The target was a DUF2524 domain-containing protein from Bacillaceae, possibly a single domain of the full protein. Its binding site was a mostly helical surface combining acidic, polar and hydrophobic side chains.

Target sequence: MATRQSVENCLQQCEEVLRIASDEYTQGAKQEHYNDESYIEAQGLLQTAANEIETLVASGNLQQREQLKLMRNQIQQMQHNMIVLNR

Starting antibody Fv: VH: QVQLVESGGGSVQPGRSLRLSCEASGFTFSDYDMHWVRQPPGKGLEWVSSISSIRGITAYADSVKGRFTISRDNARNSLYLQMNSLRLEDTAFYYCAKLPFGGSEEEERKDYWGQGTLVTVSS VL: QSVLTQPPSASGTPGQRVTISCSGSSSNFDLARFYWYQQLPGTAPKLLIYRNNKRPSGVPDRFSGSRSGTSASLAISGLRSEDEADYYCAAYIPFSDNPTVFGTGTKVTVL

In silico complex, binder last:
């Protein structure tokens, strides 16, 4: 019960962070209204999300672990995309 | 035209309960996180509670945890705040709001507020 | 407890520049996004600044926001009598128990 609520909170906030990061990545890729500060903030949020997932992944049931691992993959892919673009 | 209309405010004694309602129109209510924000007369804004659109995740300010319960009914475009064990410091205008937080840039530059409903807690 | 502190008041004459500070109480605000609201007497708040320094459509460019570390600042250039209002910063802090914080508010008076 408490573990399920914690996992749902994590997944919801990770989805918000992905939307934030995706918007920054898209603006950076188009080079329109690019803001280095907000881009770096989004990268920090992605790392916070990754850390939160790692905190929860070991304690979840099979379904929760699968959801967290899928989210972790999306977070890691966005982290990678943002590093490559910033070069 | 976007509207958020709060109702259910009134005067009550400490320890009593009230239930606030907010009716939404002019936008797709079910797509957005919704918030309650209060403002004591002549004082500043204080965030009270939120409920997410998809997962129904609730959050509460420390000052109201355990006493207030936020809920939503997407079929009726309605947001609710059940306020139990009311205290003198809960006296405020209560706003129903869609705040720009956590969304895409397009969503982030839009916020919607109701007119507020007054809750007065006094002996 | 996360707090955003603003000066209780600020004033200027028409045409002057007024700056309002918004100071975050903890490192939690390092990754927050900052917002600014204008509240005219007897009305609901209106969004002035989102995502630290961006303006929604319809907000004059004499309103500008900036962010430094855990703090934010709103500047009003070319102060006008209609700018007399209360101003609130706000922050959104992902992964916080209380992710939404409003500042203490600043009353701007046009002299």
């Amino acid at each position: 019960m408490a573990t399920r609520q914690s996992v749902e909170n994590c997944l919801q906030q990770c989805e918000e962070v992905l939307r934030i990061a995706s918007d920054e990545y898209t603006q950076g890729a188009k080079q329109e209204h690019y803001n280095d500060e907000s881009y770096i903030e989004a990268q920090g949020l992605l790392q916070t999300a990754a850390n939160e997932i790692e905190t929860l992944v070991a304690s979840g049931n099979l379904q929760q672990r699968e959801q967290l691992k899928l989210m972790r993959n999306q977070i890691q892919q966005m982290q990678h995309n943002m590093i490559v673009l910033n070069r | 035209q976007v509207q958020l209309v709060e109702s259910g405010g009134g005067s009550v004694q400490p320890g009593r309960s009230l239930r606030l309602s907010c009716e939404a129109s002019g936008f797709t209510f079910s797509d957005y996180d919704m918030h309650w924000v209060r403002q004591p007369p002549g004082k500043g804004l204080e965030w009270v509670s939120s409920i997410s659109s998809i997962r129904g995740i609730t959050a509460y300010a420390d000052s109201v945890k355990g006493r207030f319960t936020i809920s939503r009914d997407n079929a009726r475009n309605s947001l609710y705040l059940q306020m139990n064990s009311l205290r003198l410091e809960d006296t405020a205008f209560y706003y129903c709001a869609k705040l720009p937080f956590g969304g895409s840039e397009e969503e982030e530059r839009k916020d919607y507020w109701g007119q507020g409903t007054l809750v007065t807690v006094s002996s | 407890q996360s707090v955003l502190t603003q000066p209780p008041s600020a004033s200027g004459t028409p045409g002057q520049r007024v700056t309002i500070s918004c100071s975050g109480s903890s490192s939690n605000f390092d990754l927050a996004r900052f917002y600014w609201y204008q509240q005219l007497p007897g009305t609901a708040p209106k969004l002035l600044i989102y995502r630290n320094n961006k303006r929604p459509s319809g907000v004059p460019d004499r309103f500008s926001g900036s962010r430094s570390g855990t703090s934010a600042s709103l500047a009003i250039s070319g102060l006008r009598s209609e700018d007399e209002a209360d101003y609130y910063c706000a922050a959104y802090i992902p992964f916080s128990d209380n992710p939404t914080v409003f500042g203490t508010g600043t009353k701007v008076t046009v002299l």

All structures and changes in binding described here were computed, and none was measured. Numbering runs sequentially along each chain and follows no antibody scheme. Antibody residues are labelled heavy or light, and all others belong to the target.

In the starting model, heavy Arg55 formed salt bridges with Glu8 and Glu15, while the CDR-H3 backbone hydrogen-bonded to Arg19 and Asp23. CDR-L3 lay against Gln13, Glu16, Val17 and the stretch from Leu45 to Glu52. Each variant was compared with the parent sequence, meaning the best design at that point.

Heavy G102N with light Y92R was predicted to stabilize the complex. In CDR-H3, heavy Asn102 kept the glycine's backbone hydrogen bond to Arg19 and added packing against it. In CDR-L3, light Arg92 replaced a hydrogen bond to Glu16 with a salt bridge, plausibly a better match for the carboxylate. Either could have contributed, and both were carried forward.

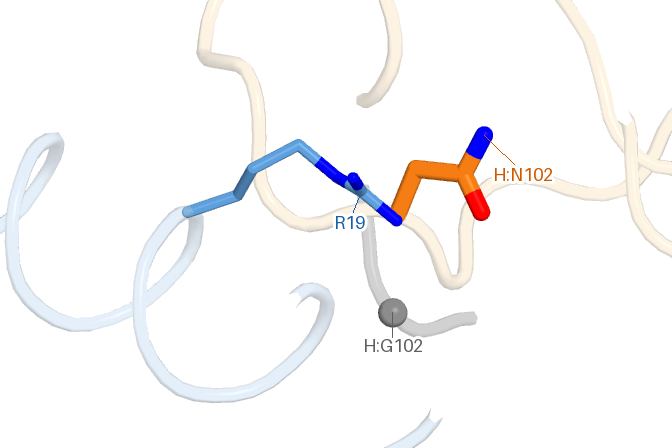
Heavy G102N beside Arg19, with the old side chain in gray, the new one in orange and the target residue in blue. The close-ups each come from a single predicted structure, whose polar contacts are dashed; the text follows the consensus of the predictions, so the two can differ.

The combination of heavy E107D and light P94L was predicted to be beneficial. Light Pro94 in CDR-L3 had rested against Leu45, whereas leucine also reached Gln13, Glu16 and Val17, suggesting that it filled the space more completely. Heavy position 107 made no persistent contact with either side chain, although nearby heavy Asn102 gained a hydrogen bond to Arg19. Both mutations entered the parent sequence.

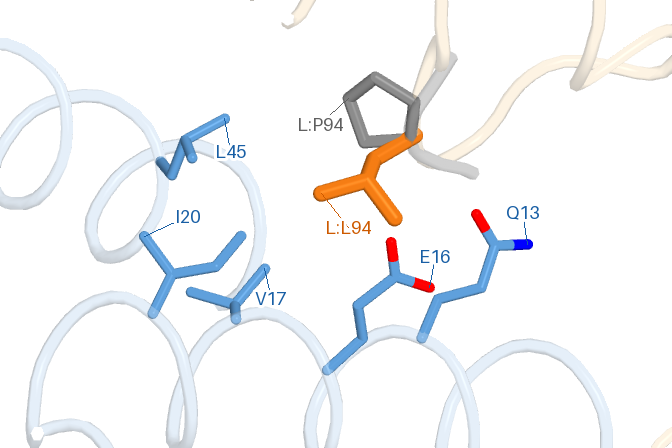
Light P94L among Gln13, Glu16, Val17, Ile20 and Leu45.

Heavy D111S and light T100V together were predicted to stabilize the complex. Neither position, in CDR-H3 and CDR-L3 respectively, engaged the target consistently before or after mutation, so the contacts did not explain the gain. This variant became the parent sequence.

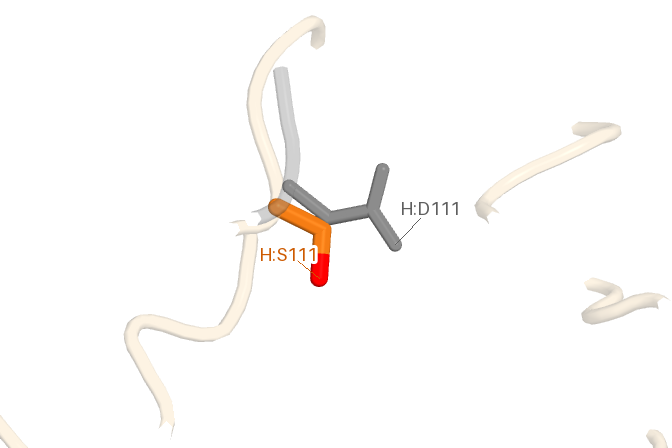
Heavy D111S, with no target residue near enough to show.

A variant carrying heavy F101Y and light F95Q was predicted to be strongly deleterious. Light Phe95 in CDR-L3 had packed against Gln13, Cys14, Val17, Thr48, Ala49 and Glu52, while heavy Phe101 only grazed Glu16. The variant could not be placed reliably on the target. Exchanging an aromatic ring for a polar amide on this partly hydrophobic patch was a plausible cause.

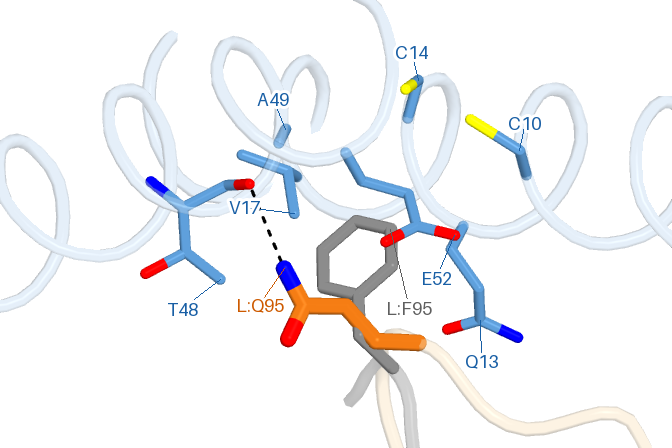
Light F95Q with target residues including Cys14, Val17 and Ala49.

Pairing heavy E105P with the reversion light R92Y was predicted to destabilize the complex greatly. The tyrosine hydrogen-bonded to Gln13, and the arginine's salt bridge to Glu16 was lost. Proline removed a like-charge approach to Asp23, but also the backbone hydrogen bond to it, perhaps because proline lacks an amide hydrogen. Neither mutation was kept.

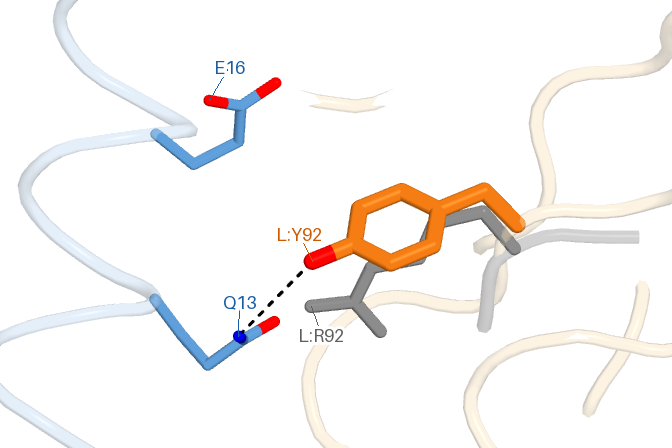
Light R92Y beside Gln13 and Glu16.

Heavy R55G with light L31E was predicted to be deleterious. Glycine in CDR-H2 gave up the salt bridges to Glu8 and Glu15 and the packing against Leu11 and Gln12. In CDR-L1, light Glu31 hydrogen-bonded to Thr48 but lacked the leucine's contact with Leu45. The new polar interaction apparently did not make up for these losses.

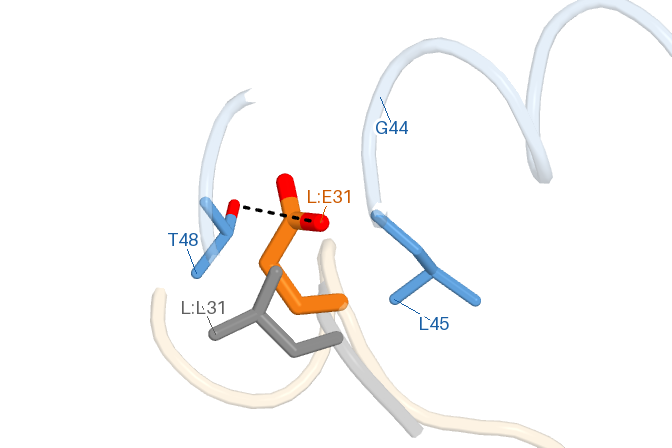
Light L31E near Gly44, Leu45 and Thr48.

Introducing heavy I57L and light R92K was predicted to destabilize the complex. Heavy Leu57 in CDR-H2 still lay against Glu8, Asn9 and Gln12, and light Lys92 still paired with Glu16, so the direct contacts offered little explanation. However, light Arg33 switched its salt bridge from Glu16 to Glu24, which may have reflected a less favorable arrangement of charges.

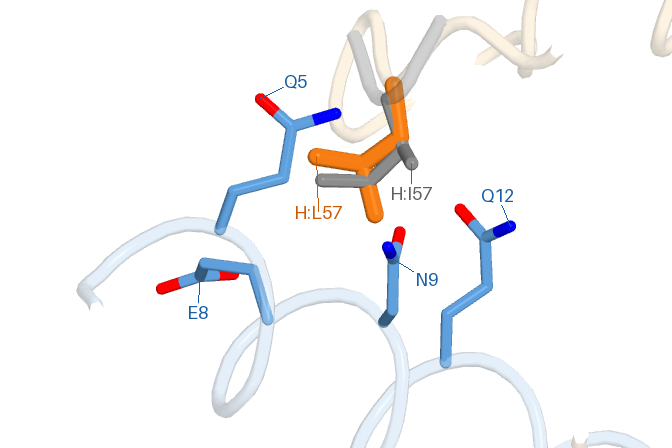
Heavy I57L alongside Gln5, Glu8, Asn9 and Gln12.

For heavy G103N with light F95R, the predicted effect was severely deleterious. Light Arg95 retained packing only against Gln13, consistent with a charged group being ill suited to the surface around Val17 and Ala49. Heavy position 103 remained at the margin of contact. The antibody shifted on the target, and heavy Arg55 lost its salt bridge to Glu8.

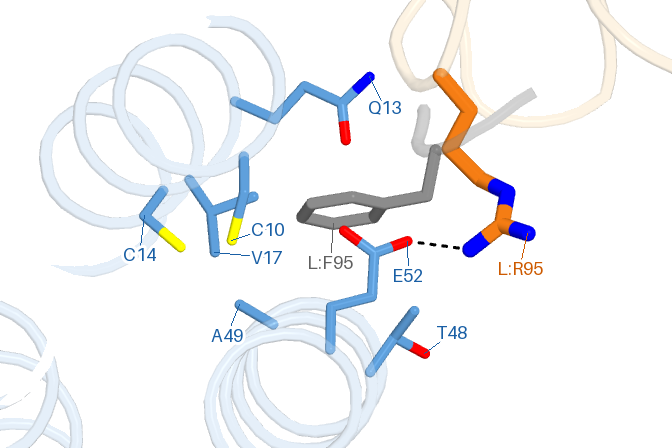
Light F95R with target residues including Gln13, Val17 and Glu52.

Heavy G103S combined with light I93L was predicted to be deleterious. Heavy Gly103 had skimmed Glu16, Arg19, Ile20 and Asp23, and serine brushed only Asp23. Light position 93 stayed in marginal contact with Gln13. Heavy Asn102 lost its backbone hydrogen bond to Arg19, hinting that the adjacent glycine had helped CDR-H3 adopt a suitable shape.

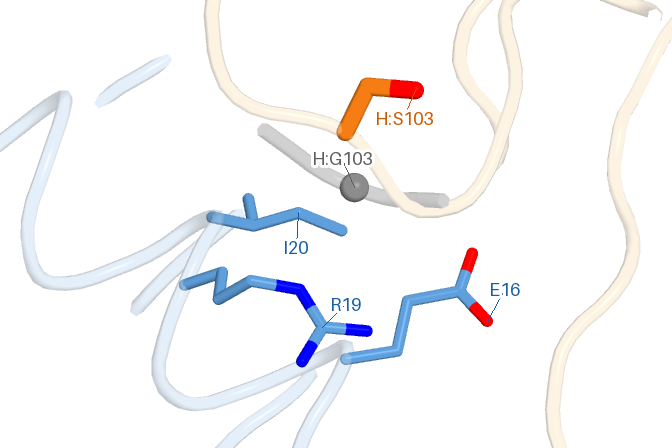
Heavy G103S near Glu16, Arg19 and Ile20.

Together, heavy R55N and light F95R were predicted to destabilize the complex substantially. No reliable binding geometry emerged, so new contacts could not be assigned. The mutations removed both the charge that had paired with Glu8 and Glu15 and the ring that had covered Val17 and Ala49, probably undermining separate parts of the interface at once.

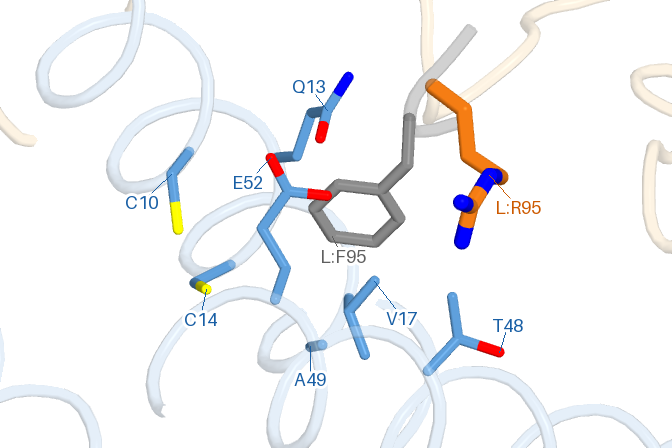
Light F95R shown with Cys14, Val17, Thr48, Ala49 and neighboring target residues.

The variant bearing light N53P and light F95V was predicted to be highly deleterious. Light Asn53 in CDR-L2 had made only glancing contact with Asn35, in contrast to the broad packing of light Phe95. The variant's placement was uncertain. Valine, although hydrophobic, may have been too small to replace the ring, and proline may also have distorted its own loop.

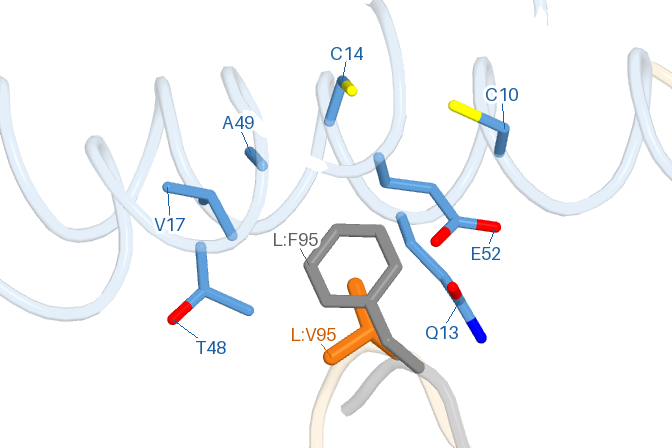
Light F95V with target residues including Cys14, Val17 and Thr48.

Heavy N102W with light I93F was predicted to destabilize the complex markedly. Tryptophan lay against Ile20 and Leu45, abandoning the asparagine's hydrogen bonds and packing with Arg19. Light Phe93 made no lasting contact where isoleucine had grazed Gln13, and light Arg33 exchanged Glu16 for Glu41. Added hydrophobic bulk seemed a poor substitute for the polar contacts.

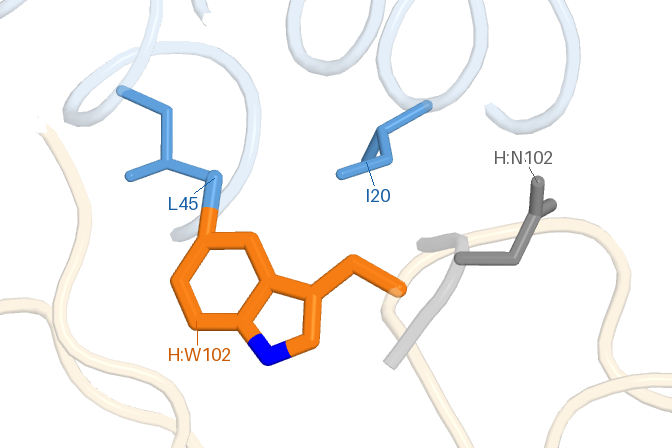
Heavy N102W near Ile20 and Leu45, with the earlier antibody superimposed on the new pose.

When heavy K110A accompanied light R92Y, the result was predicted to be strongly deleterious. Heavy position 110 in CDR-H3 had no persistent target contact in either form. Light position 92 again traded its Glu16 salt bridge for a hydrogen bond to Gln13, while heavy Ile57 lost contact with Glu8 and Asn9. The recurrence pointed to the missing arginine, although the reversion was never examined alone.

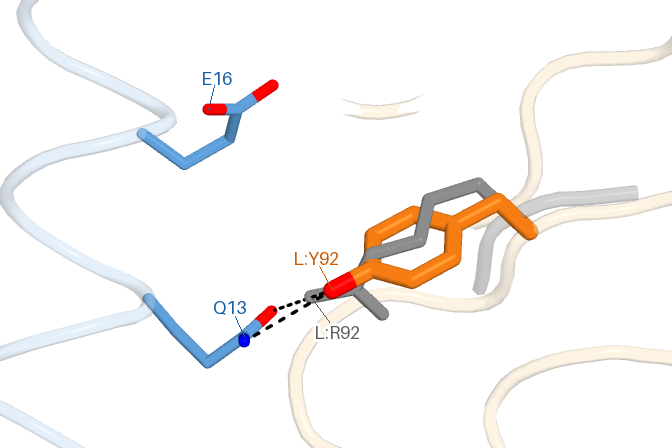
Light R92Y shown with Gln13 and Glu16.

Light I93S and light F95H, both in CDR-L3, were predicted to destabilize the complex severely. Light Ile93 had been peripheral to Gln13, whereas light Phe95 had packed extensively, and the variant yielded no dependable model of the complex. Histidine preserved a ring, but perhaps one too small and polar for this patch.

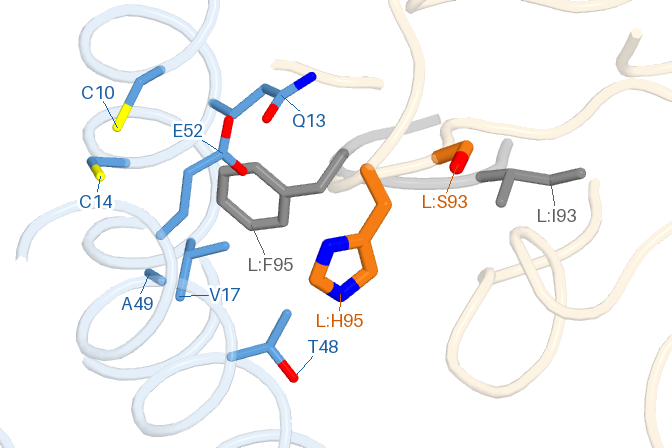
Light F95H and light I93S with target residues including Gln13, Val17 and Ala49.

In CDR-L1, light D30V with light L31V was predicted to be deleterious. Light Val30 reached Thr48, where the aspartate had made no regular contact. Light Val31, however, scarcely reached Leu45, whereas the longer leucine had packed against both Leu45 and Thr48. Reduced coverage of Leu45 may have contributed, as may the loss of the backbone hydrogen bond between heavy Asn102 and Arg19.

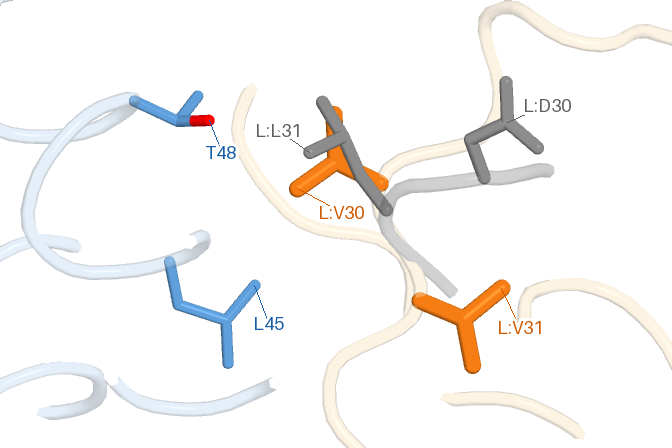
Light L31V and light D30V beside Leu45 and Thr48.

Combining light L31I with light F95S was predicted to destabilize the complex greatly. The original side chains had together covered Val17, Leu45, Thr48 and Ala49, and the variant could not be positioned with confidence. A small, polar serine probably could not replace the ring's packing, though the altered branching at light position 31 may also have mattered.

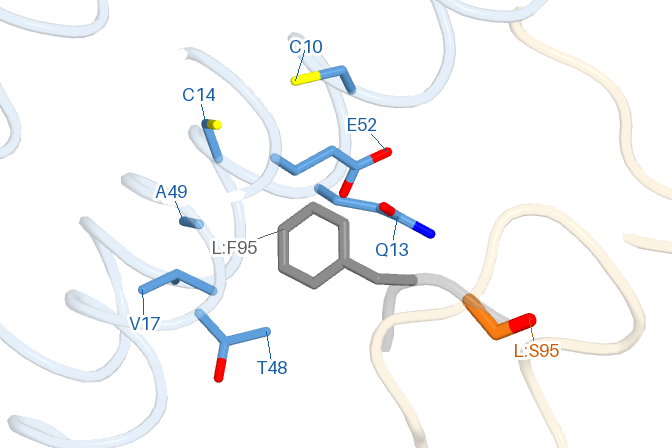
Light F95S with target residues including Val17, Thr48 and Ala49.

Heavy I57H with light R92Q was predicted to be highly deleterious. Histidine kept the isoleucine's packing against Gln12 but not against Glu8 or Asn9, and heavy Arg55 lost its salt bridge to Glu8. Light Gln92 offered Glu16 a neutral hydrogen bond in place of a salt bridge, again suggesting that positive charge mattered there.

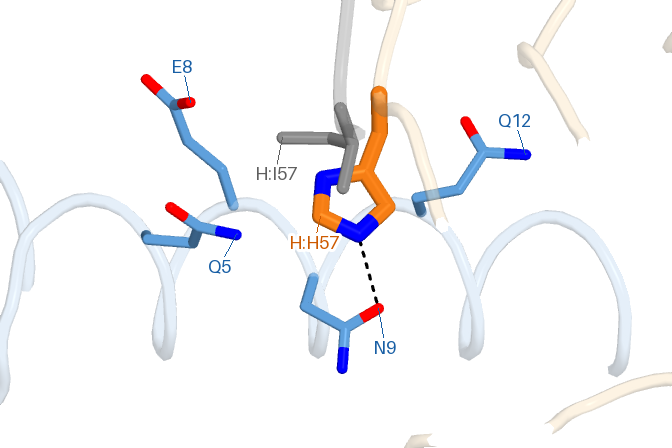
Heavy I57H alongside Gln5, Glu8, Asn9 and Gln12.

The best design overall was the third variant, which carried heavy G102N, E107D and D111S and light Y92R, P94L and T100V. Together these mutations were predicted to stabilize the complex substantially relative to the start, with moderate confidence in the modelled interface.

Final sequence: VH: QVQLVESGGGSVQPGRSLRLSCEASGFTFSDYDMHWVRQPPGKGLEWVSSISSIRGITAYADSVKGRFTISRDNARNSLYLQMNSLRLEDTAFYYCAKLPFNGSEEDERKSYWGQGTLVTVSS VL: QSVLTQPPSASGTPGQRVTISCSGSSSNFDLARFYWYQQLPGTAPKLLIYRNNKRPSGVPDRFSGSRSGTSASLAISGLRSEDEADYYCAARILFSDNPVVFGTGTKVTVL

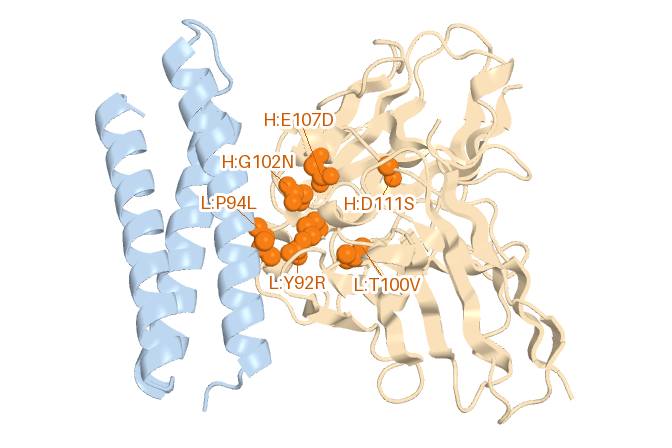
The whole final complex, with the target in pale blue, the antibody in pale orange and side chains that differ from the start as orange spheres.

Because mutations were made in pairs, preferences at single positions remained inferences. The predictions most consistently favored phenylalanine at light position 95, against Cys14, Val17, Thr48 and Ala49, and arginine at light position 92, opposite Glu16. Around these, they favored leucines at light positions 31 and 94 to cover Leu45, arginine at heavy position 55 to pair with Glu8 and Glu15, and isoleucine at heavy position 57 against Glu8, Asn9 and Gln12. Near Arg19, they favored a hydrogen-bonding asparagine at heavy position 102, followed by glycine.

The predictions argued against smaller, polar or charged replacements for light Phe95, neutral residues at light position 92, and a bulky aromatic at heavy position 102. Even lysine at light position 92, paired with heavy I57L, was disfavored. Overall, they favored a binder that covered the nonpolar patch with large hydrophobic side chains and met the neighboring glutamates with arginines.